A threonine lies at the centre of a largely helical site on the DUF222 domain-containing protein from Mycobacterium, the target of the nanobody followed here. Every structure and every verdict on binding comes from prediction, with nothing measured in the laboratory.

Target sequence (possibly one domain of the protein): MTTSPEQREPVNIDDDVAFITEQMERLKELGDRDGTGNILDDEDVYDLSVRWGTALAGRLPRIAHYSATGALTDCDEHRFQSLCDGLRELSPLIERFKLTHPDLAGCPDTRANGRHRQKKPAAKRRRLLAR

Starting nanobody: QVQLQESGGGLVQAGGSLRLSCAASGSIFSDDVMGWYRQAPGKEREFVAAISSRGNIAYADSVKGRFTISRDNAKNTVYLQMNSLKPEDTAVYYCAVDEGSRSSRFYWGQGTQVTVSS

The predicted pose of the binder on its target:
Amino acid sequence: MTTSPEQREPVNIDDDVAFITEQMERLKELGDRDGTGNILDDEDVYDLSVRWGTALAGRLPRIAHYSATGALTDCDEHRFQSLCDGLRELSPLIERFKLTHPDLAGCPDTRANGRHRQKKPAAKRRRLLAR
Amino acid sequence: QVQLQESGGGLVQAGGSLRLSCAASGSIFSDDVMGWYRQAPGKEREFVAAISSRGNIAYADSVKGRFTISRDNAKNTVYLQMNSLKPEDTAVYYCAVDEGSRSSRFYWGQGTQVTVSS
């Protein structure tokens, strides 16, 4: 039960979480405007597509790496879980706007919260991303 | 502020290879994400690949297995090795830096033309 936390500084995911959350909100807004027949401003679609790729390709994998290595606090694991759940729910919009699909394999599933916990299978490390 | 300069574009036959470089100068960030985007005529700019300062990498599905992103943190330079090029890879390729700050600022290069002929 004794721990010695002095050896490392806590990782900070606040900026990554905030940035990803902002892009998810922008995607929802575009989805709402498109669904009402409004003409989408090319600058709004362009701005989202620019931010989405780097944010979810770089920032989200960084958070997932911290989760896989045990570097997140319990609080930050919950924030990561919420991001993952939100991104799963946005899958139809991600597809509709032809955005990069986030890698959610490292994400916990909220609907499995009351079930047995499972670690990700290590046997599937031959993904195309790892080439 | 950050300034980005791309290089390495050109004309190449289908099946060929090119290597893009992008050097960053100015204020450098410890948690940045550097990446490549491309824009074909008449299309929106699209994500190609990104790499974090800690080495995490992601690729667009259309380029997985053909393109390799890497970075040299000491030179603040990101590279994109493009192999097995196809005519649909023809575009202006842009380097981008997401500084990773709370401000969410992005910085862009001027772009380099890549043309893949049949």

Numbering runs sequentially along each chain, without an antibody scheme. The central threonine is target Thr54, which meets binder Val33, Tyr37, Asp98 and Phe106 in the starting model. Each step mutates the binder and compares the result with the reference, the best design so far.

## Step 1: position 50

Q: What does p.Ala50Pro, in CDR2, do?

A: Predicted affinity decreases sharply. Binder Ala50 only grazes target Ala57, and the proline variant cannot be placed reliably on the target. Proline restricts the backbone and lacks an amide hydrogen, so it may disturb the strand leading into the loop.

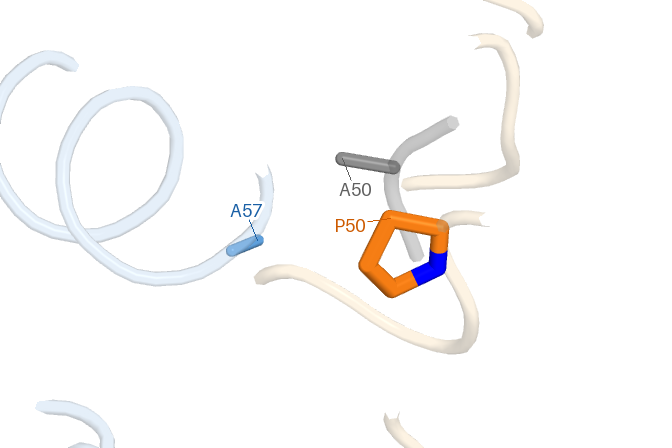
Binder p.Ala50Pro beside target Ala57, with the old side chain gray, the new one orange and target residues blue. Only one of the repeated predictions is pictured each time, with dashes for its possible hydrogen bonds; the discussion ignores those that don't recur across predictions.

## Step 2: position 58

Q: How does p.Ala58Pro, further along CDR2, fare?

A: Predicted affinity decreases. Binder Ala58 rests against target Ala57, while the variant has no dependable binding arrangement. Proline is also nonpolar, so its backbone constraint is a plausible cause.

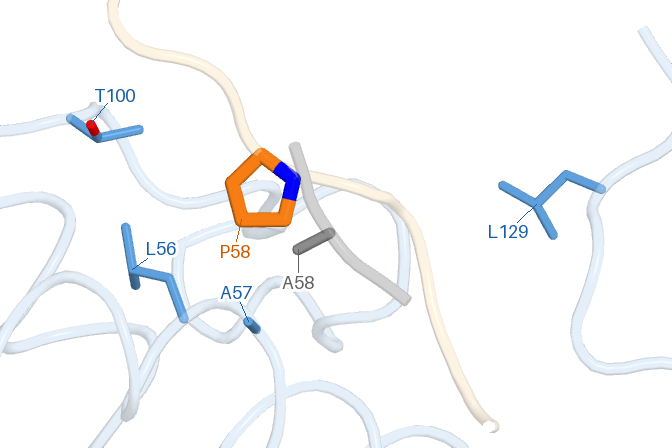
Binder p.Ala58Pro with target Leu56, Ala57 and Thr100.

## Step 3: positions 31 and 106

Q: What follows from p.Asp31Asn in CDR1 with p.Phe106Ser in CDR3?

A: The pair decreases predicted affinity. In the reference, binder Asp31 makes a backbone hydrogen bond with target Arg62, and Phe106 covers target Val50, Arg51 and Thr54. The variant's placement is uncertain. Losing the ring probably costs nonpolar contact, but the lost charge could also matter.

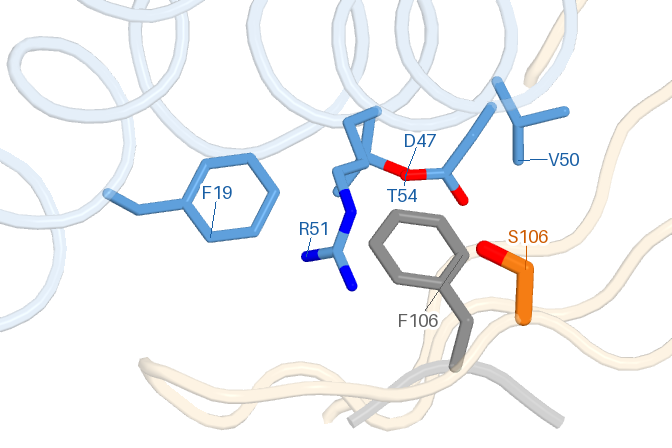
Binder p.Phe106Ser with target Phe19, Val50, Arg51 and Thr54.

## Step 4: position 52

Q: What happens with p.Ser52Lys in CDR2?

A: There is a large decrease in predicted affinity. Binder Ser52 just reaches target Arg62, and the lysine variant yields no trustworthy complex. A long, positive side chain may suffer both crowding and repulsion near that arginine.

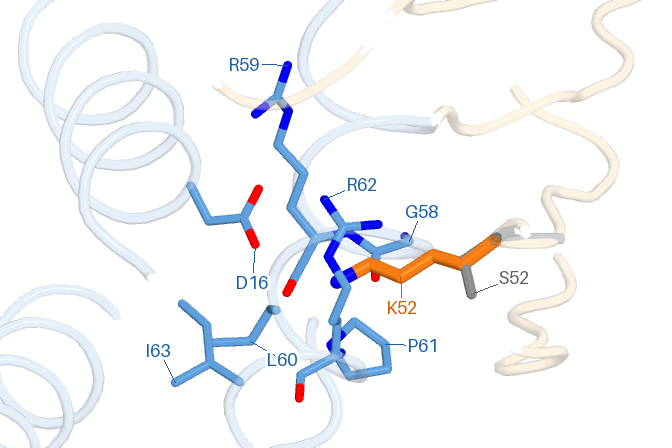
Binder p.Ser52Lys laid onto the earlier design's pose, with target Gly58, Arg59, Pro61 and Arg62.

## Step 5: positions 58 and 106

Q: What about p.Ala58Gly together with p.Phe106Tyr?

A: Predicted affinity decreases. Binder Gly58 trades alanine's packing against target Ala57 for a hydrogen bond between their backbones, while Tyr106 keeps phenylalanine's partners. Elsewhere, binder Asp31 loses its bond to target Arg62, Tyr37 stops packing against target Thr54, and binder Arg54 approaches the similarly charged Arg62. Either mutation could be responsible.

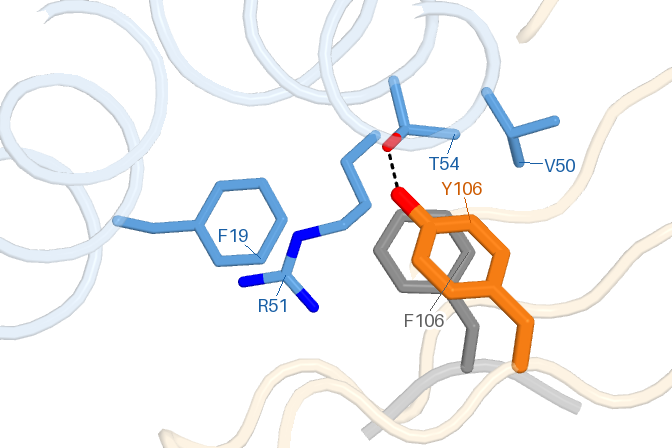
Binder p.Phe106Tyr with target Phe19, Val50, Arg51 and Thr54.

## Step 6: position 50

Q: How does p.Ala50Gln compare with the reference?

A: Predicted affinity decreases steeply. Alanine's light touch on target Ala57 gives way to a complex that cannot be modelled with confidence. Since flexible glutamine fares as poorly as proline, limited room may be the shared problem.

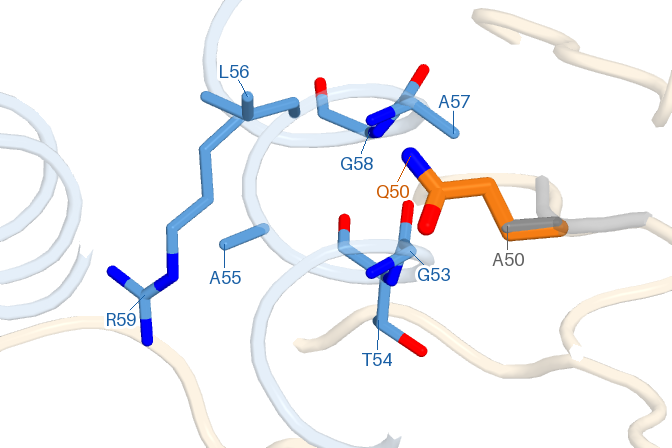
Binder p.Ala50Gln laid onto the earlier design's pose, with target Gly53, Thr54 and Ala57.

## Step 7: positions 54 and 100

Q: What comes of p.Arg54Leu in CDR2 with p.Gly100Gln in CDR3?

A: Predicted affinity increases greatly, and this design becomes the reference. Binder Arg54 had packed against and hydrogen-bonded to target Tyr66, whereas Leu54 finds no lasting partner. Binder Gly100 had only brushed target Asp15 and Arg59; Gln100 lies against Arg59 and hydrogen-bonds to the backbones of target Thr54 and Arg59.

The nanobody shifts, giving up binder Asp31's bond to target Arg62, Val33's packing against target Gly58, and Tyr37's bond to the target Thr54 backbone. Glutamine's reach and polar amide offer one explanation for the gain, and removing a positive charge near target arginines offers another. Neither mutation is tested alone.

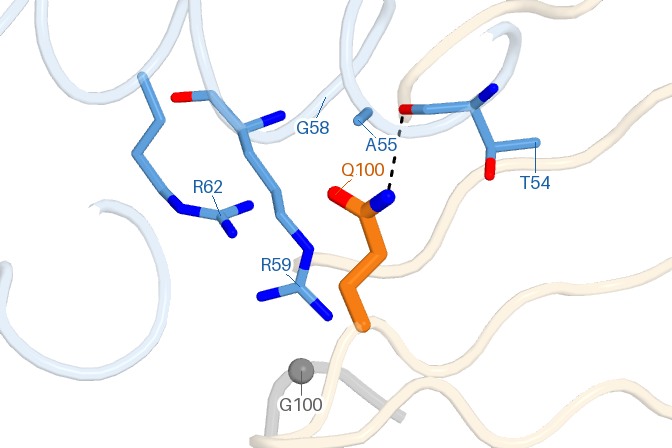
Binder p.Gly100Gln with target Thr54, Gly58, Arg59 and Arg62.

## Step 8: position 59

Q: What does p.Tyr59Phe, in CDR2, do?

A: It increases predicted affinity and joins Leu54 and Gln100 in the new reference. Binder residue 59 makes a backbone hydrogen bond with target Thr100 both with and without the hydroxyl, so the contacts leave the gain unexplained.

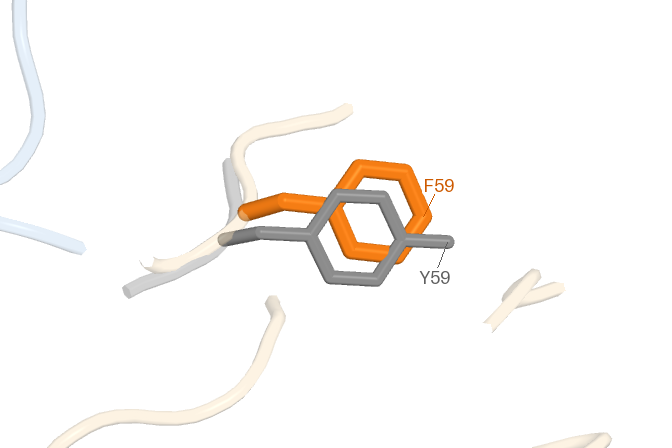
Binder p.Tyr59Phe, with no target residue close enough to be drawn.

## Step 9: positions 101 and 104

Q: How do p.Ser101Arg and p.Ser104Ala, both in CDR3, fare?

A: Together they bring a large decrease in predicted affinity. Binder residue 101 still skims target Asp15, with no salt bridge from the arginine, and residue 104 still leans on target Phe19. However, binder Ala50 loses the packing against target Thr54 that it has in the reference, and Gln100 loses its bond to that threonine's backbone. One or both mutations may reshape the loop and unseat the interface's centre.

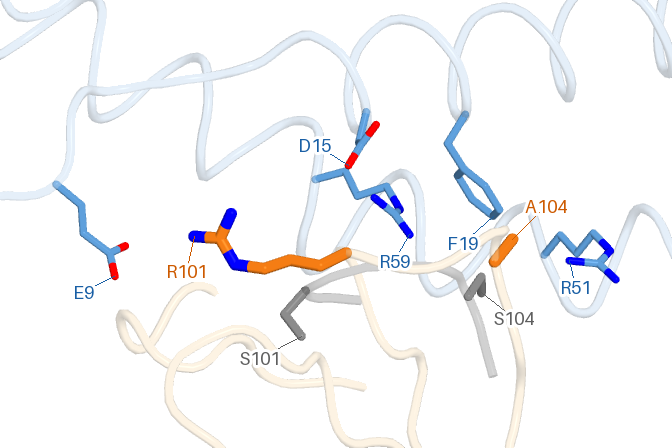
Binder p.Ser101Arg and p.Ser104Ala with target Asp15, Phe19, Arg51 and Arg59.

## Step 10: positions 50 and 59

Q: What results from p.Ala50Ile with p.Phe59Gln?

A: Predicted affinity decreases strongly. In the reference, binder Ala50 sits against target Thr54 and the Phe59 backbone bonds with target Thr100; the variant has no reliable placement. Crowding by isoleucine would fit the earlier results at position 50, though glutamine may contribute.

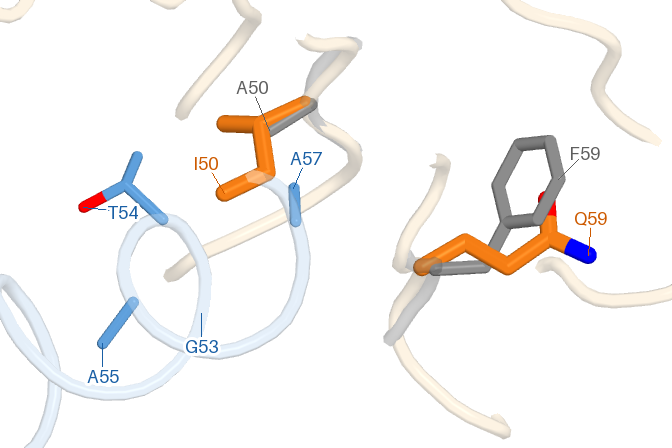
Binder p.Ala50Ile and p.Phe59Gln laid onto the earlier design's pose, with target Gly53, Thr54 and Ala57.

## Step 11: positions 56 and 58

Q: What happens when p.Asn56Ser accompanies p.Ala58Tyr in CDR2?

A: A large decrease in predicted affinity follows. Binder Ser56 keeps asparagine's contact with target Pro61. Tyr58 retains alanine's contacts with target Leu56 and Ala57, reaches target Thr100 and hydrogen-bonds to the target His101 backbone. Yet binder Ala50 parts from target Thr54, and Phe106 from target Arg51. The ring may gain contacts at the edge while levering the centre apart, although its effect is not isolated.

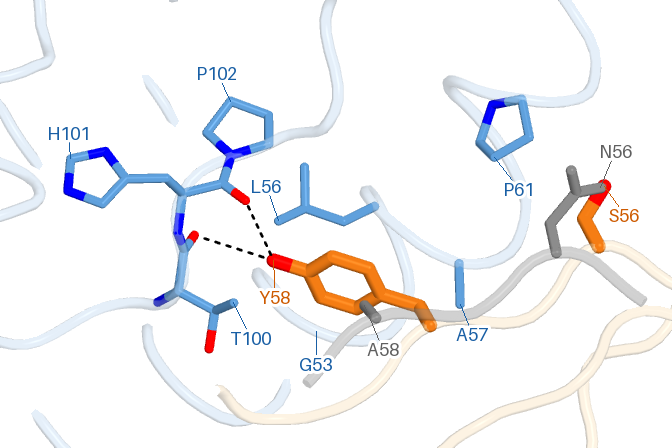
Binder p.Asn56Ser and p.Ala58Tyr with target Leu56, Ala57, Pro61, Thr100 and His101.

## Step 12: positions 52 and 58

Q: And p.Ser52Asp with p.Ala58Val?

A: Predicted affinity is about the same, so the reference stays. Binder Asp52, like serine, only grazes target Ala57 and Gly58. Val58 adds target Thr100 to alanine's contacts with Leu56 and Ala57. Both compact replacements seem tolerated, unless their effects cancel.

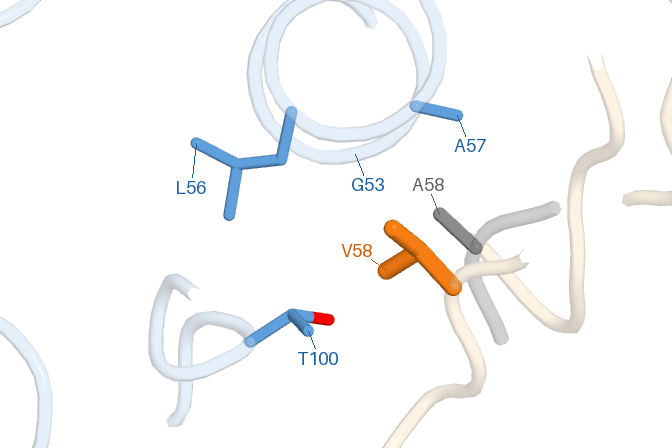
Binder p.Ala58Val with target Gly53, Leu56, Ala57 and Thr100.

## Step 13: position 58

Q: What does p.Ala58Phe do on its own?

A: It decreases predicted affinity substantially. Binder Ala58 fits against target Leu56 and Ala57, but the phenylalanine variant cannot be docked convincingly. Alongside the tyrosine result, this suggests that an aromatic ring is too bulky here.

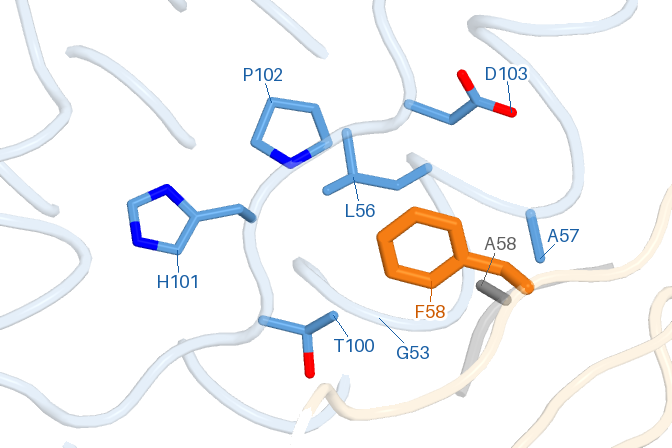
Binder p.Ala58Phe with target Leu56, Ala57, Thr100 and His101.

## Step 14: position 106

Q: How does p.Phe106Lys, in CDR3, fare?

A: Predicted affinity decreases sharply. Where binder Phe106 covers target Val50, Arg51 and Thr54, lysine merely brushes Thr54. Binder Val33 and Ala50 lose their packing against that threonine, and Gln100 loses its bond to its backbone. A new salt bridge from binder Asp31 to target Arg62 does not compensate. The flat, nonpolar ring appears to steady the wider interface, which a flexible positive chain near Arg51 is ill suited to do.

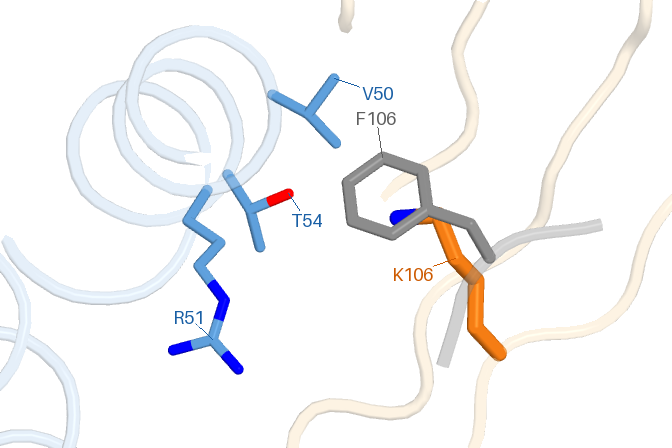
Binder p.Phe106Lys with target Val50, Arg51 and Thr54.

## Step 15: position 52

Q: What is the effect of p.Ser52Phe?

A: The decrease in predicted affinity is large. Binder Ser52 lightly touches target Ala57 and Gly58, and the variant's position on the target is unresolved. With both lysine and phenylalanine disfavored and aspartate apparently tolerated, size is the simplest explanation.

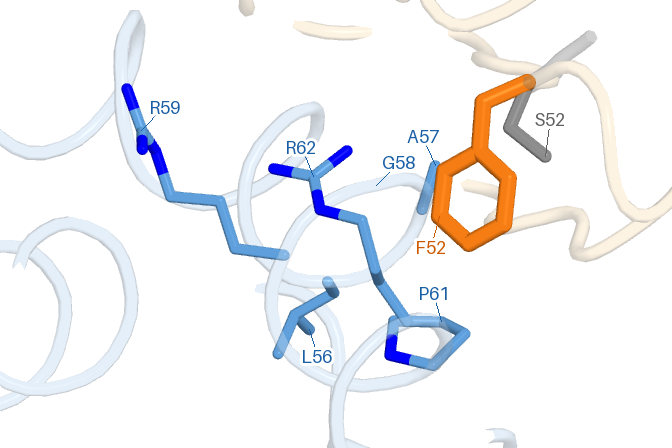
Binder p.Ser52Phe laid onto the earlier design's pose, with target Ala57, Gly58, Pro61 and Arg62.

## Step 16: position 51

Q: What about p.Ile51Val in CDR2?

A: Predicted affinity is essentially unchanged, and the mutation is not kept. Either binder residue makes only marginal contact with target Ala57, so trimming one carbon probably matters little to the interface.

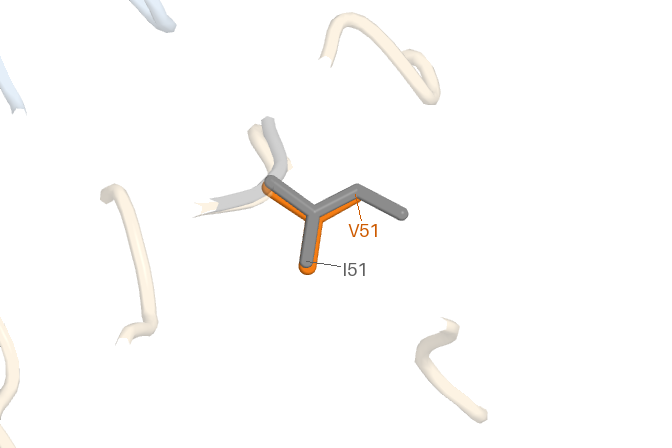
Binder p.Ile51Val, with no target residue close enough to be drawn.

## Step 17: positions 57 and 59

Q: What follows from p.Ile57Val with p.Phe59Asp, both in CDR2?

A: Predicted affinity increases, and both mutations enter the reference. Binder Val57 grazes target Ala57 as isoleucine did. Asp59 loses phenylalanine's backbone bond to target Thr100, keeping only a faint contact, while binder Asp31 gains a salt bridge with target Arg62. The local contacts do not explain the gain. A slight resettling that favors the salt bridge might, but neither mutation can take the credit alone.

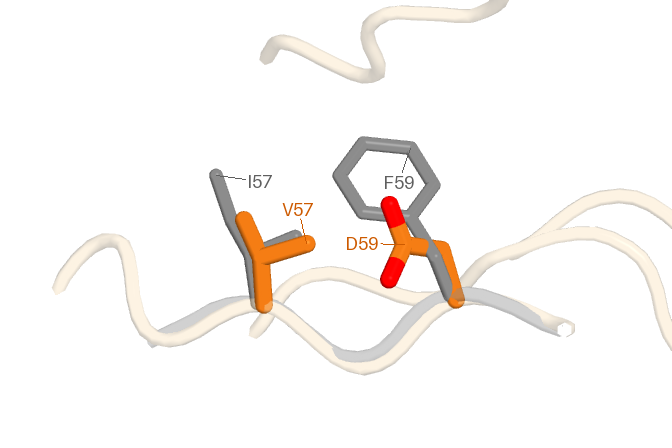
Binder p.Ile57Val and p.Phe59Asp, with no target residue close enough to be drawn.

## The resulting design

The best design overall comes from step 17 and differs from the start by p.Arg54Leu, p.Ile57Val, p.Tyr59Asp and p.Gly100Gln. Its predicted affinity is far higher, and its interface is modelled with confidence.

Final nanobody: QVQLQESGGGLVQAGGSLRLSCAASGSIFSDDVMGWYRQAPGKEREFVAAISSLGNVADADSVKGRFTISRDNAKNTVYLQMNSLKPEDTAVYYCAVDEQSRSSRFYWGQGTQVTVSS

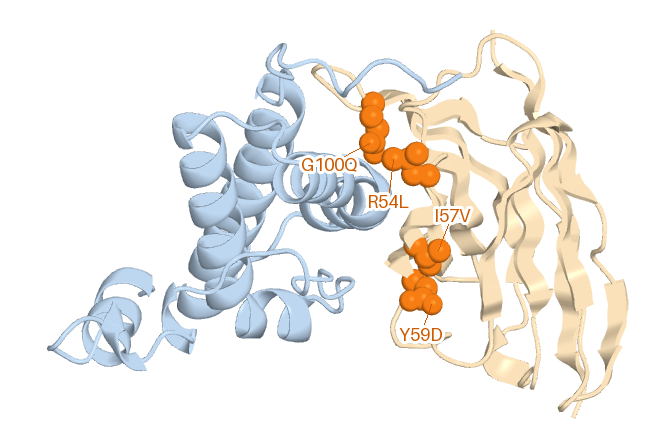
The whole final complex, with the target pale blue, the binder pale orange and side chains that differ from the start as orange spheres.

## What the target wants

The predictions favor a close fit around target Thr54 and its helical neighbors. Binder Val33, Ala50, Asp98 and Phe106 surround the threonine, while Tyr37, Trp108 and Phe106 cover target Val50. Phenylalanine is the preferred residue at binder position 106, though only lysine is tested there alone.

Around target Arg59 and Arg62, the models favor neutral polar or acidic partners. Binder Gln100, which arrives together with Leu54, lies along Arg59 and hydrogen-bonds to Arg62 and the Thr54 backbone. The backbones of binder Ser101 and Ser103 bond with Arg59, and Asp31 pairs with Arg62.

Facing target Thr54 to Gly58, the predictions favor small side chains: alanine at binder position 50, serine or perhaps aspartate at 52, and alanine or perhaps valine at 58. Binder position 59 accepts residues as different as phenylalanine and aspartate. The changes to avoid, by these predictions, are proline at binder 50 or 58, bulk at 50, 52 or 58, lysine at 106, and added edge contacts that come at the expense of the fit around target Thr54.